The target is a bacterial bifunctional deaminase-reductase C-terminal domain-containing protein.

Target sequence: MHPDARRARGPLAHLDLVLARQLRDRPAAQVRVPGSGGPDQPSLSTPAPLLEAFEVLHEAEGLPSYLLPFELERIYAGIGFGPSALYSNFVSSIDGVVTLGEGTSAGSVISGKYPADRFLMALLRACADAVLLGAGTLRATPGHLWTPAHVFPQHAEGFAGLRRSLGRNPEPRLVVITARGEIDASHVAIQHGALIFTTRRGAEACRPLVPASCEVVVTGEGGREGEEVDLTAMIHELRNRKLGVLLTEGGPHLIGELIDRGLLDEAFLTVSPVVAGRADERRLGMVEGVELLPKRGVWSRLLSARRHGDYLFLRYGLRA

Starting minibinder sequence: MEEIEKELKEKLEYLLEIKKKYGSRSEKYKEFMEYLEGYFEYFKENNKEAYELFKKLWEKTARR

The two are predicted to dock like this:
């Protein structure tokens, strides 16, 4: 029994006594590496374990922090964002591999579909008003929905509860960025509905093809270079629609453009304990299409580092 | 059920006090969360009304 806990006085008094006895008699917790096999794997005789809490190794002071639904708070207390934020989420192998090539969904292979990584992906989607993607990422992941429940259905009710408590729509708005308007209109996420930011030419290409559940928005009227989506104008438009908390899951060229324009506030990075290797001399990174170092480094601040099994979960602030 | 609601509200207010004073990484916060987990799991298995009430109160508190 905690000495500072408020004691129950009414109908809960008996339950307090029972629970105090249960807590006193609980065996000591043992740290276990999820996904690593112990001798005599007990999977056939043991129910699937609940997801263990993340271990906080470092967390900066003063970060916004929501009170998550109880089931989520136990796993990952201390997540939150201000009313206007743009953050990314990526996974990398320990040798820096973030993609496995064209047409392959690299994230799930590199992460090994580790439950804590999928949970955090769902949690970050649940915090967001909108999820931003390049059209290439959409093409590379047929059948995917960018919702919390799609990636971690075990806590779908908890994620829905979080969204209600934050005043968010039931699902994050899918936002697709495409300069040329090349969109697979048959993709399940497009049929579900998306906000498509594009150029005038891109709008001419995609507007006749996309379903009524989609809205096509031309940004950067008179925009520079004529062939690119004006990402600054896009962010402004999203804020005007009260979509202030934004997640991007890539692709790498979209991330590159966002960083080059100073639009990305935070980067979440999962380090998977895998060595991926590549035979090619050139590896594609998380940030493509720009060369920042050596001339203009974008230095960051470590906001959070957490461990779950052999995985590291990092959060960096990119703006000074 | 009104007395259960009153007691749960008091526990949630205490949790918020702990979070504000010590932070959500603190040992005090972790220990009180474990204590609350006992109620949550007990209600889930044994008292559906209290379970739904717990979730409702928690959500209301989170909106503040």
């Amino acid at each position: 029994m905690h000495p500072d806990a408020r004691r129950a006085r009414g109908p809960l008094a008996h339950l307090d006594l029972v629970l105090a006895r249960q807590l006193r008699d609980r065996p000591a917790a043992q740290v276990r590496v999820p996904g690593s096999g112990g001798p005599d794997q007990p999977s056939l005789s043991t129910p699937a374990p609940l997801l263990e809490a993340f271990e906080v190794l470092h967390e900066a002071e003063g970060l916004p922090s929501y009170l998550l639904p109880f089931e989520l708070e136990r796993i990952y207390a201390g997540i939150g964002f201000g009313p206007s934020a743009l953050y990314s989420n990526f996974v990398s192998s320990i040798d820096g591999v973030v993609t496995l090539g064209e047409g392959t969904s690299a994230g799930s292979v590199i992460s090994g579909k580790y439950p804590a990584d999928r949970f955090l992906m769902a949690l970050l989607r649940a915090c967001a008003d909108a999820v931003l993607l390049g059209a290439g990422t959409l093409r590379a992941t047929p059948g995917h929905l960018w919702t919390p429940a799609h990636v971690f259905p075990q806590h779908a009710e908890g994620f829905a509860g979080l969204r209600r408590s934050l005043g968010r729509n039931p699902e994050p708005r899918l936002v697709v960025i495409t300069a040329r308007g090349e969109i697979d209109a048959s993709h399940v996420a497009i049929q579900h509905g998306a906000l498509i930011f594009t150029t005038r030419r891109g709008a001419e290409a995609c507007r006749p093809l996309v379903p009524a559940s989609c809205e096509v928005v031309v940004t950067g009227e008179g925009g520079r270079e004529g062939e690119e989506v004006d990402l600054t104008a896009m962010i402004h438009e999203l804020r005007n629609r009260k979509l202030g908390v934004l997640l991007t899951e890539g692709g790498p060229h979209l991330i590159g453009e966002l960083i080059d324009r100073g639009l990305l506030d935070e980067a979440f990075l999962t380090v998977s304990p895998v060595v991926a290797g590549r035979a090619d001399e050139r590896r594609l990174g998380m940030v493509e299409g720009v060369e920042l170092l050596p001339k203009r480094g974008v230095w960051s601040r470590l906001l959070s580092a957490r461990r779950h099994g052999d995985y590291l979960f990092l959060r960096y602030g990119l703006r000074a | 059920m009104e007395e259960i609601e009153k007691e749960l509200k008091e526990k949630l207010e205490y949790l918020l006090e702990i979070k504000k004073k010590y932070g959500s990484r603190s040992e005090k916060y972790k220990e009180f969360m474990e204590y609350l987990e006992g109620y949550f799991e007990y209600f889930k298995e044994n008292n559906k009304e209290a379970y739904e009430l717990f979730k409702k109160l928690w959500e209301k508190t989170a909106r503040r």

Nothing here is measured: the structures and all effects on binding are computed predictions.

## Step 1: E7Y/E59D

Binder E7, in helix 1, lies against target A8, G10 and L12 and hydrogen-bonds to the backbone of R9, G10 and L12. Binder E59, in helix 3, forms a salt bridge with target R164. The variant is predicted to bind more weakly, so the start remains the working design. It cannot be placed reliably on the target. Lost backbone bonds or aspartate's shorter reach could be responsible.

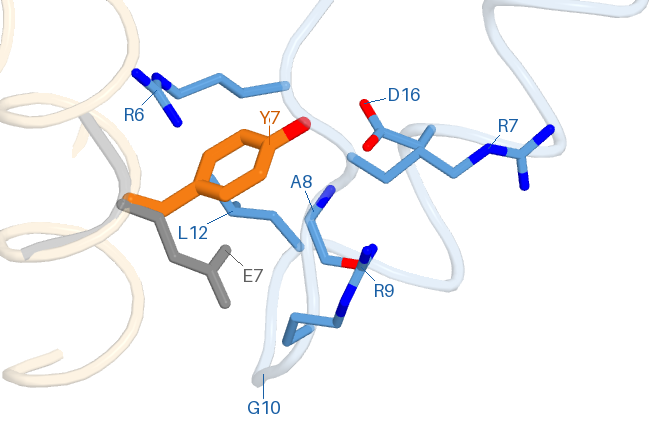
E7Y overlaid on the starting pose near target R9, G10 and L12, with the old side chain gray, the new one orange and target residues blue. Throughout, dashed lines are the polar contacts of just the one model drawn; some don't hold up in repeat predictions, and the text doesn't count them.

## Step 2: R25Y

R25, in the binder loop between helices 1 and 2, rests on target V56. Tyrosine ranks far higher and enters the working design. It keeps V56 and adds target E59, while binder S24 gains a hydrogen bond to the backbone of target G78 and binder Y29 settles against target E73. A flat ring probably covers this patch better than a flexible, charged chain.

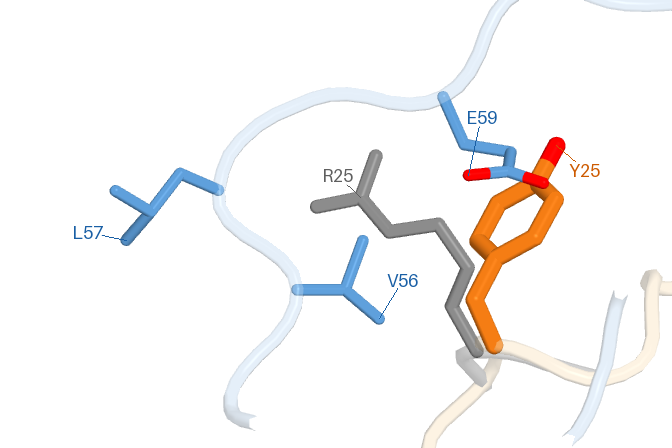
R25Y beside target V56, L57 and E59.

## Step 3: F40G

Binder F40, in helix 2, sits against target F70 and E71. Glycine is expected to hurt, and F40 stays. G40 only grazes F70, and binder L36 loses its contact there too. New contacts from helix 1 to target L12 and L67 apparently cannot make up for the missing ring.

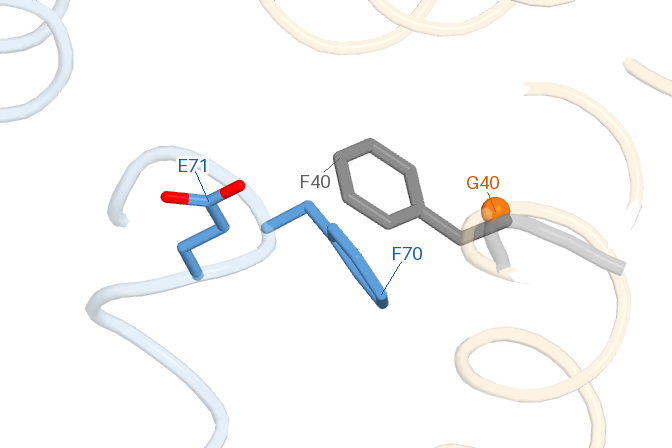
F40G beside target F70 and E71.

## Step 4: F32Y/E34D

In binder helix 2, F32 contacts target R6 and E34 just brushes target L23. The pair comes out ahead in the prediction, and both are carried forward. Y32 now meets target H2, while D34 has no stable partner. Binder E17 gains a salt bridge to target R6 as binder K19 loses one to target E73. Neither substitution can be credited alone.

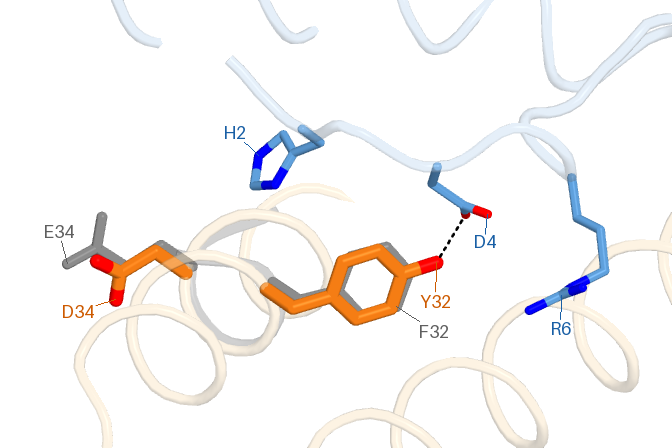
F32Y/E34D with target H2, D4 and R6.

## Step 5: E37G

Binder E37, in helix 2, forms salt bridges with target R32 and R74 and presses against F70. The glycine variant is predicted to bind far more tightly and becomes the working design. G37 only skims target L50, F70 and R74, so new contacts do not explain the gain. Perhaps burying a charge beside hydrophobic F70 costs more than the salt bridges return.

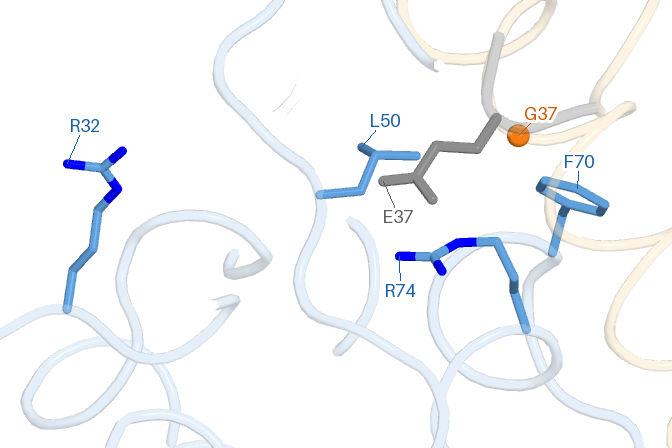
E37G among target R32, L50, F70 and R74.

## Step 6: K30R

Binder K30, in helix 2, touches target A53. Arginine leaves the prediction essentially unchanged, and lysine stays. R30 meets the same alanine, suggesting that either long, positive side chain serves.

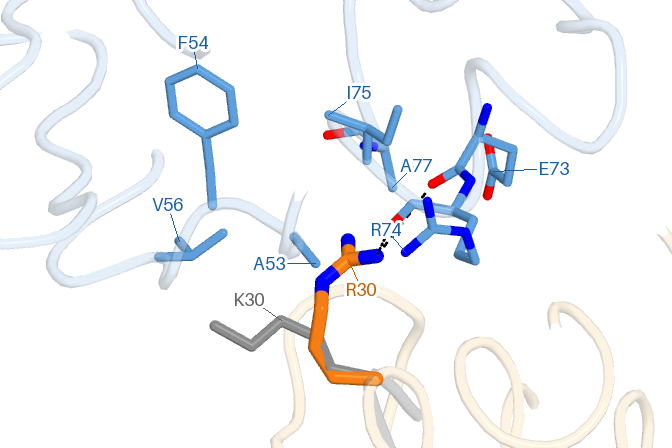
K30R near target A53, V56 and E73.

## Step 7: F40G

Binder F40 still contacts target F70 and E71, now with glycine a turn away at binder position 37. Here the substitution is predicted to be severely damaging and is dropped. G40 holds no steady contact, the pose shifts, and binder Y51 loses its hydrogen bond to target E157. The ring likely anchors helix 2, which another glycine may also loosen.

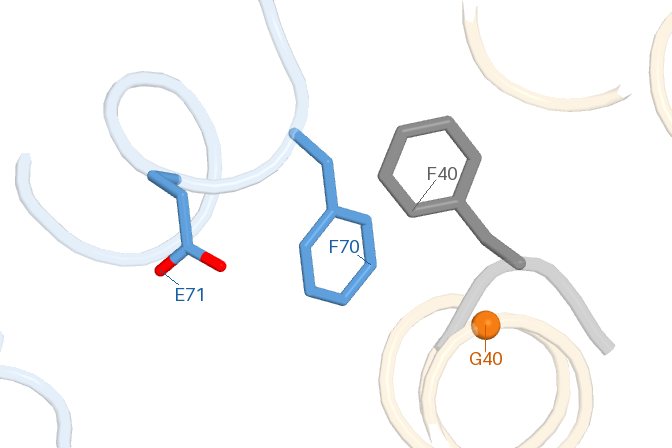
F40G with target F70 and E71.

## Step 8: D34G

In the current working design, D34 forms a salt bridge with target R74. Glycine ranks about level and is not adopted. G34 is barely within reach of R74, so the bridge seems to add little, as is common for ion pairs open to water.

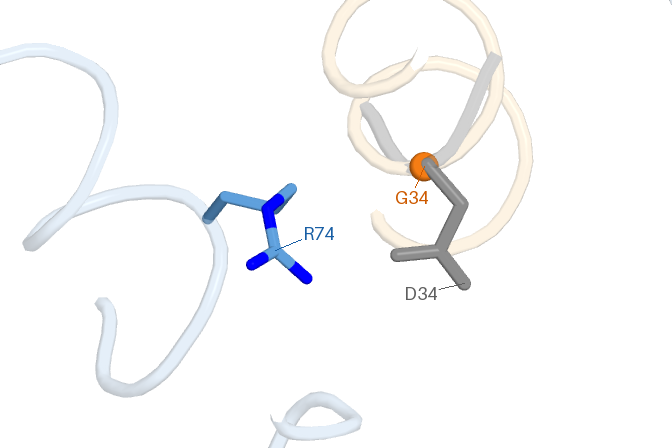
D34G next to target R74.

## Step 9: Y32Q

Binder Y32 now makes only glancing contact with target R6. Glutamine is predicted to be tolerated, without gain, so Y32 remains. Q32 finds no lasting partner, binder Y35 picks up R6, and binder E7 loses its bond to the target R9 backbone. A ring appears unnecessary at position 32.

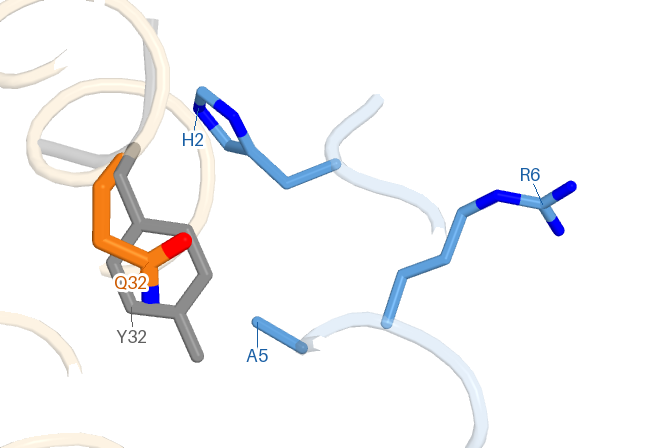
Y32Q near target H2, A5 and R6.

## Step 10: F40W/E41W

Binder F40 lies on target F70 and E71, and its neighbor E41 on target L50. The pair comes out even in the prediction and is not kept. W40 retains the old contacts and adds target L50 and H155, while W41 spans target L19 and L50. Binder E7 again loses its bond to target R9. Phenylalanine may already supply most of the useful packing.

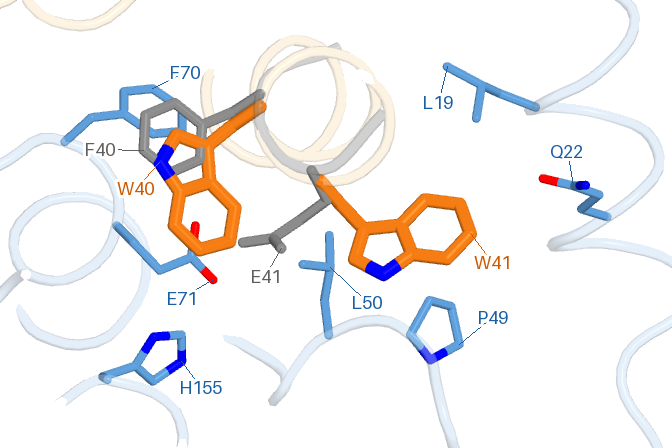
F40W/E41W among target L19, L50, F70, E71 and H155.

## Step 11: G37M

Binder G37 scarcely reaches target L50, F70 and R74. Methionine is expected neither to help nor to hurt, and glycine stays. M37 packs against those same residues, so there is room for a side chain. This suggests that glutamate's drawback is its charge more than its size.

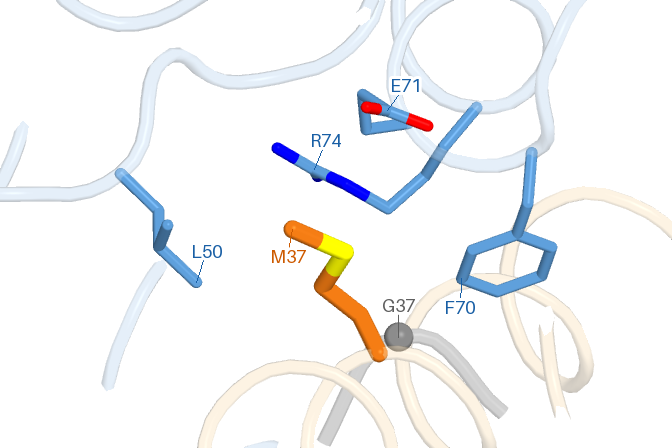
G37M facing target L50, F70 and R74.

## Step 12: Y14V

Binder Y14, in helix 1, leans on target M1 and R6 and hydrogen-bonds to R6. The valine variant is predicted to bind about equally well, and the working design keeps Y14. V14 makes no persistent contact, and binder E7's bond to target R9 is lost. The target's extreme N-terminus probably offers little grip.

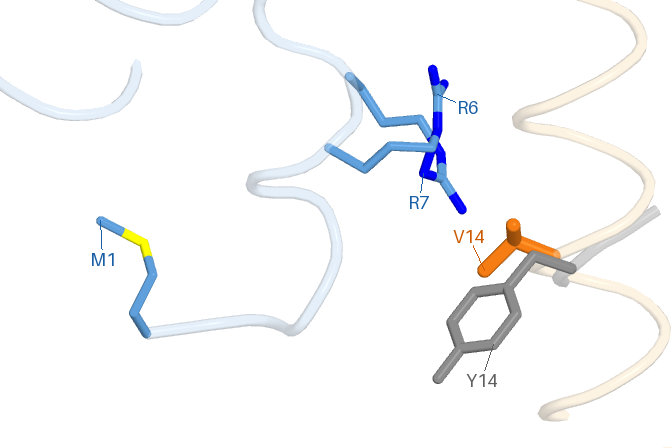
Y14V near target M1, R6 and R7.

## Step 13: G37K/F40Y

Binder G37 grazes target L50, F70 and R74, while binder F40 covers target F70 and E71. The variant ranks far lower and is set aside. K37 packs against F70 and R74, bringing like charges together, and Y40 adds a hydrogen bond to E71. The pose shifts, separating binder Y25, D34 and E41 from target A77, R74 and L50, respectively. Repulsion is a plausible cause, though the new hydroxyl could also contribute.

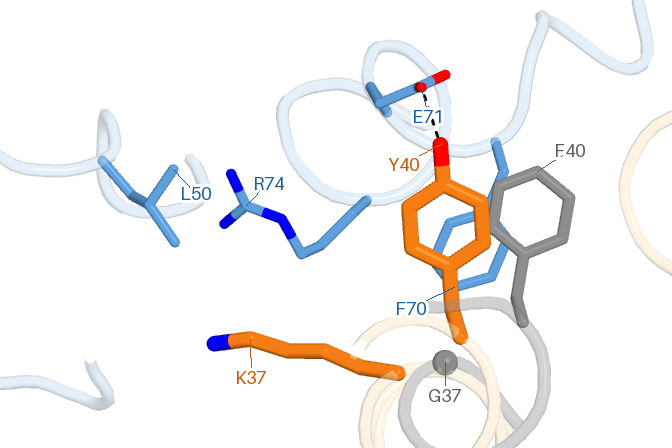
G37K/F40Y with target L50, F70, E71 and R74.

## Step 14: E27D

Binder E27, early in helix 2, has no regular contact with the target. Aspartate makes no real difference to the prediction and is not carried forward. D27 is likewise unengaged, which probably explains why shortening the acid matters so little.

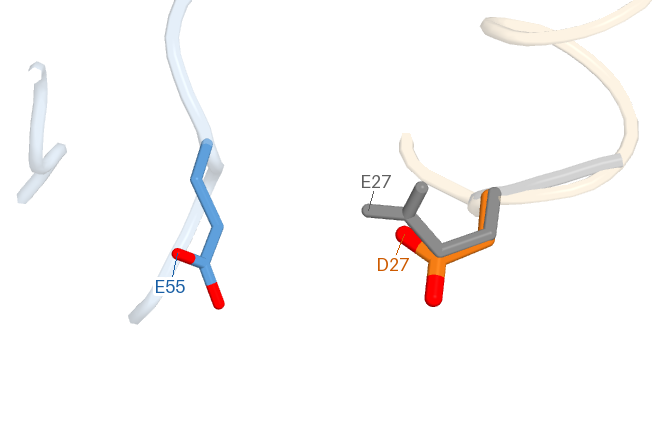
E27D with target E55.

## Step 15: I4F/W58F

Binder I4, in helix 1, touches target P11 and L12. Binder W58, in helix 3, lies against target P69, F70 and E73 and hydrogen-bonds to the L68 backbone. The pair ranks alongside the working design, which stays as it is. F4 keeps only L12, and F58 keeps the packing without the hydrogen bond. The pose shifts: binder K44 gains a bond to the target Q154 backbone, and binder E7 loses its bond to target G10. Gains and losses may cancel.

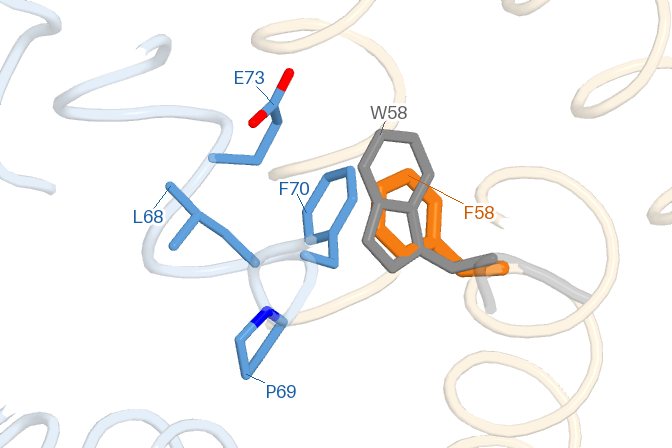
W58F beside target L68, P69, F70 and E73.

## The resulting design

The best design overall carries R25Y/F32Y/E34D/E37G. It ranks far higher than the start, and its interface is predicted with confidence.

Final sequence: MEEIEKELKEKLEYLLEIKKKYGSYSEKYKEYMDYLGGYFEYFKENNKEAYELFKKLWEKTARR

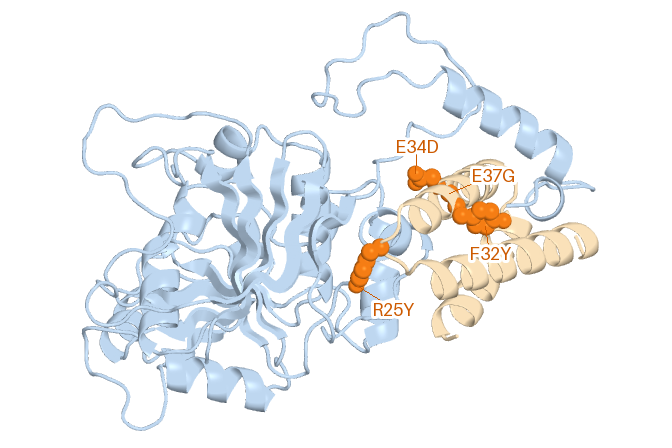
The whole final complex, with the target pale blue, the binder pale orange and side chains that differ from the start as orange spheres.

## What the predictions favor

The modelled interface centers on target F70, surrounded by binder M33, L36, F40, F54 and W58. Binder I4, Y39, Y42 and F43 cover the hydrophobic patch around target L12 and L15. Binder Y35 and Y39 hydrogen-bond to target D16, and binder Y51 and K55 engage target E157. Most of these positions are never varied, so their roles rest on the predicted structure alone.

The predictions favor tyrosine at binder position 25, over target V56, E59, A77 and G78, and an uncharged residue at 37, where glycine and methionine rank alike. Position 40 wants a hydrophobic aromatic ring: phenylalanine, or tryptophan as tested with E41W. Keeping binder E7 and E59 is also favored, although they are only tested together. Binder positions 14, 27, 30, 32 and 34 each accept the single substitution tried, which leaves the benefit of F32Y/E34D unexplained.

The choices to avoid in the binder are glycine at 40, glutamate at 37 despite its salt bridges, and the combination G37K/F40Y, which sets a positive charge beside target R74.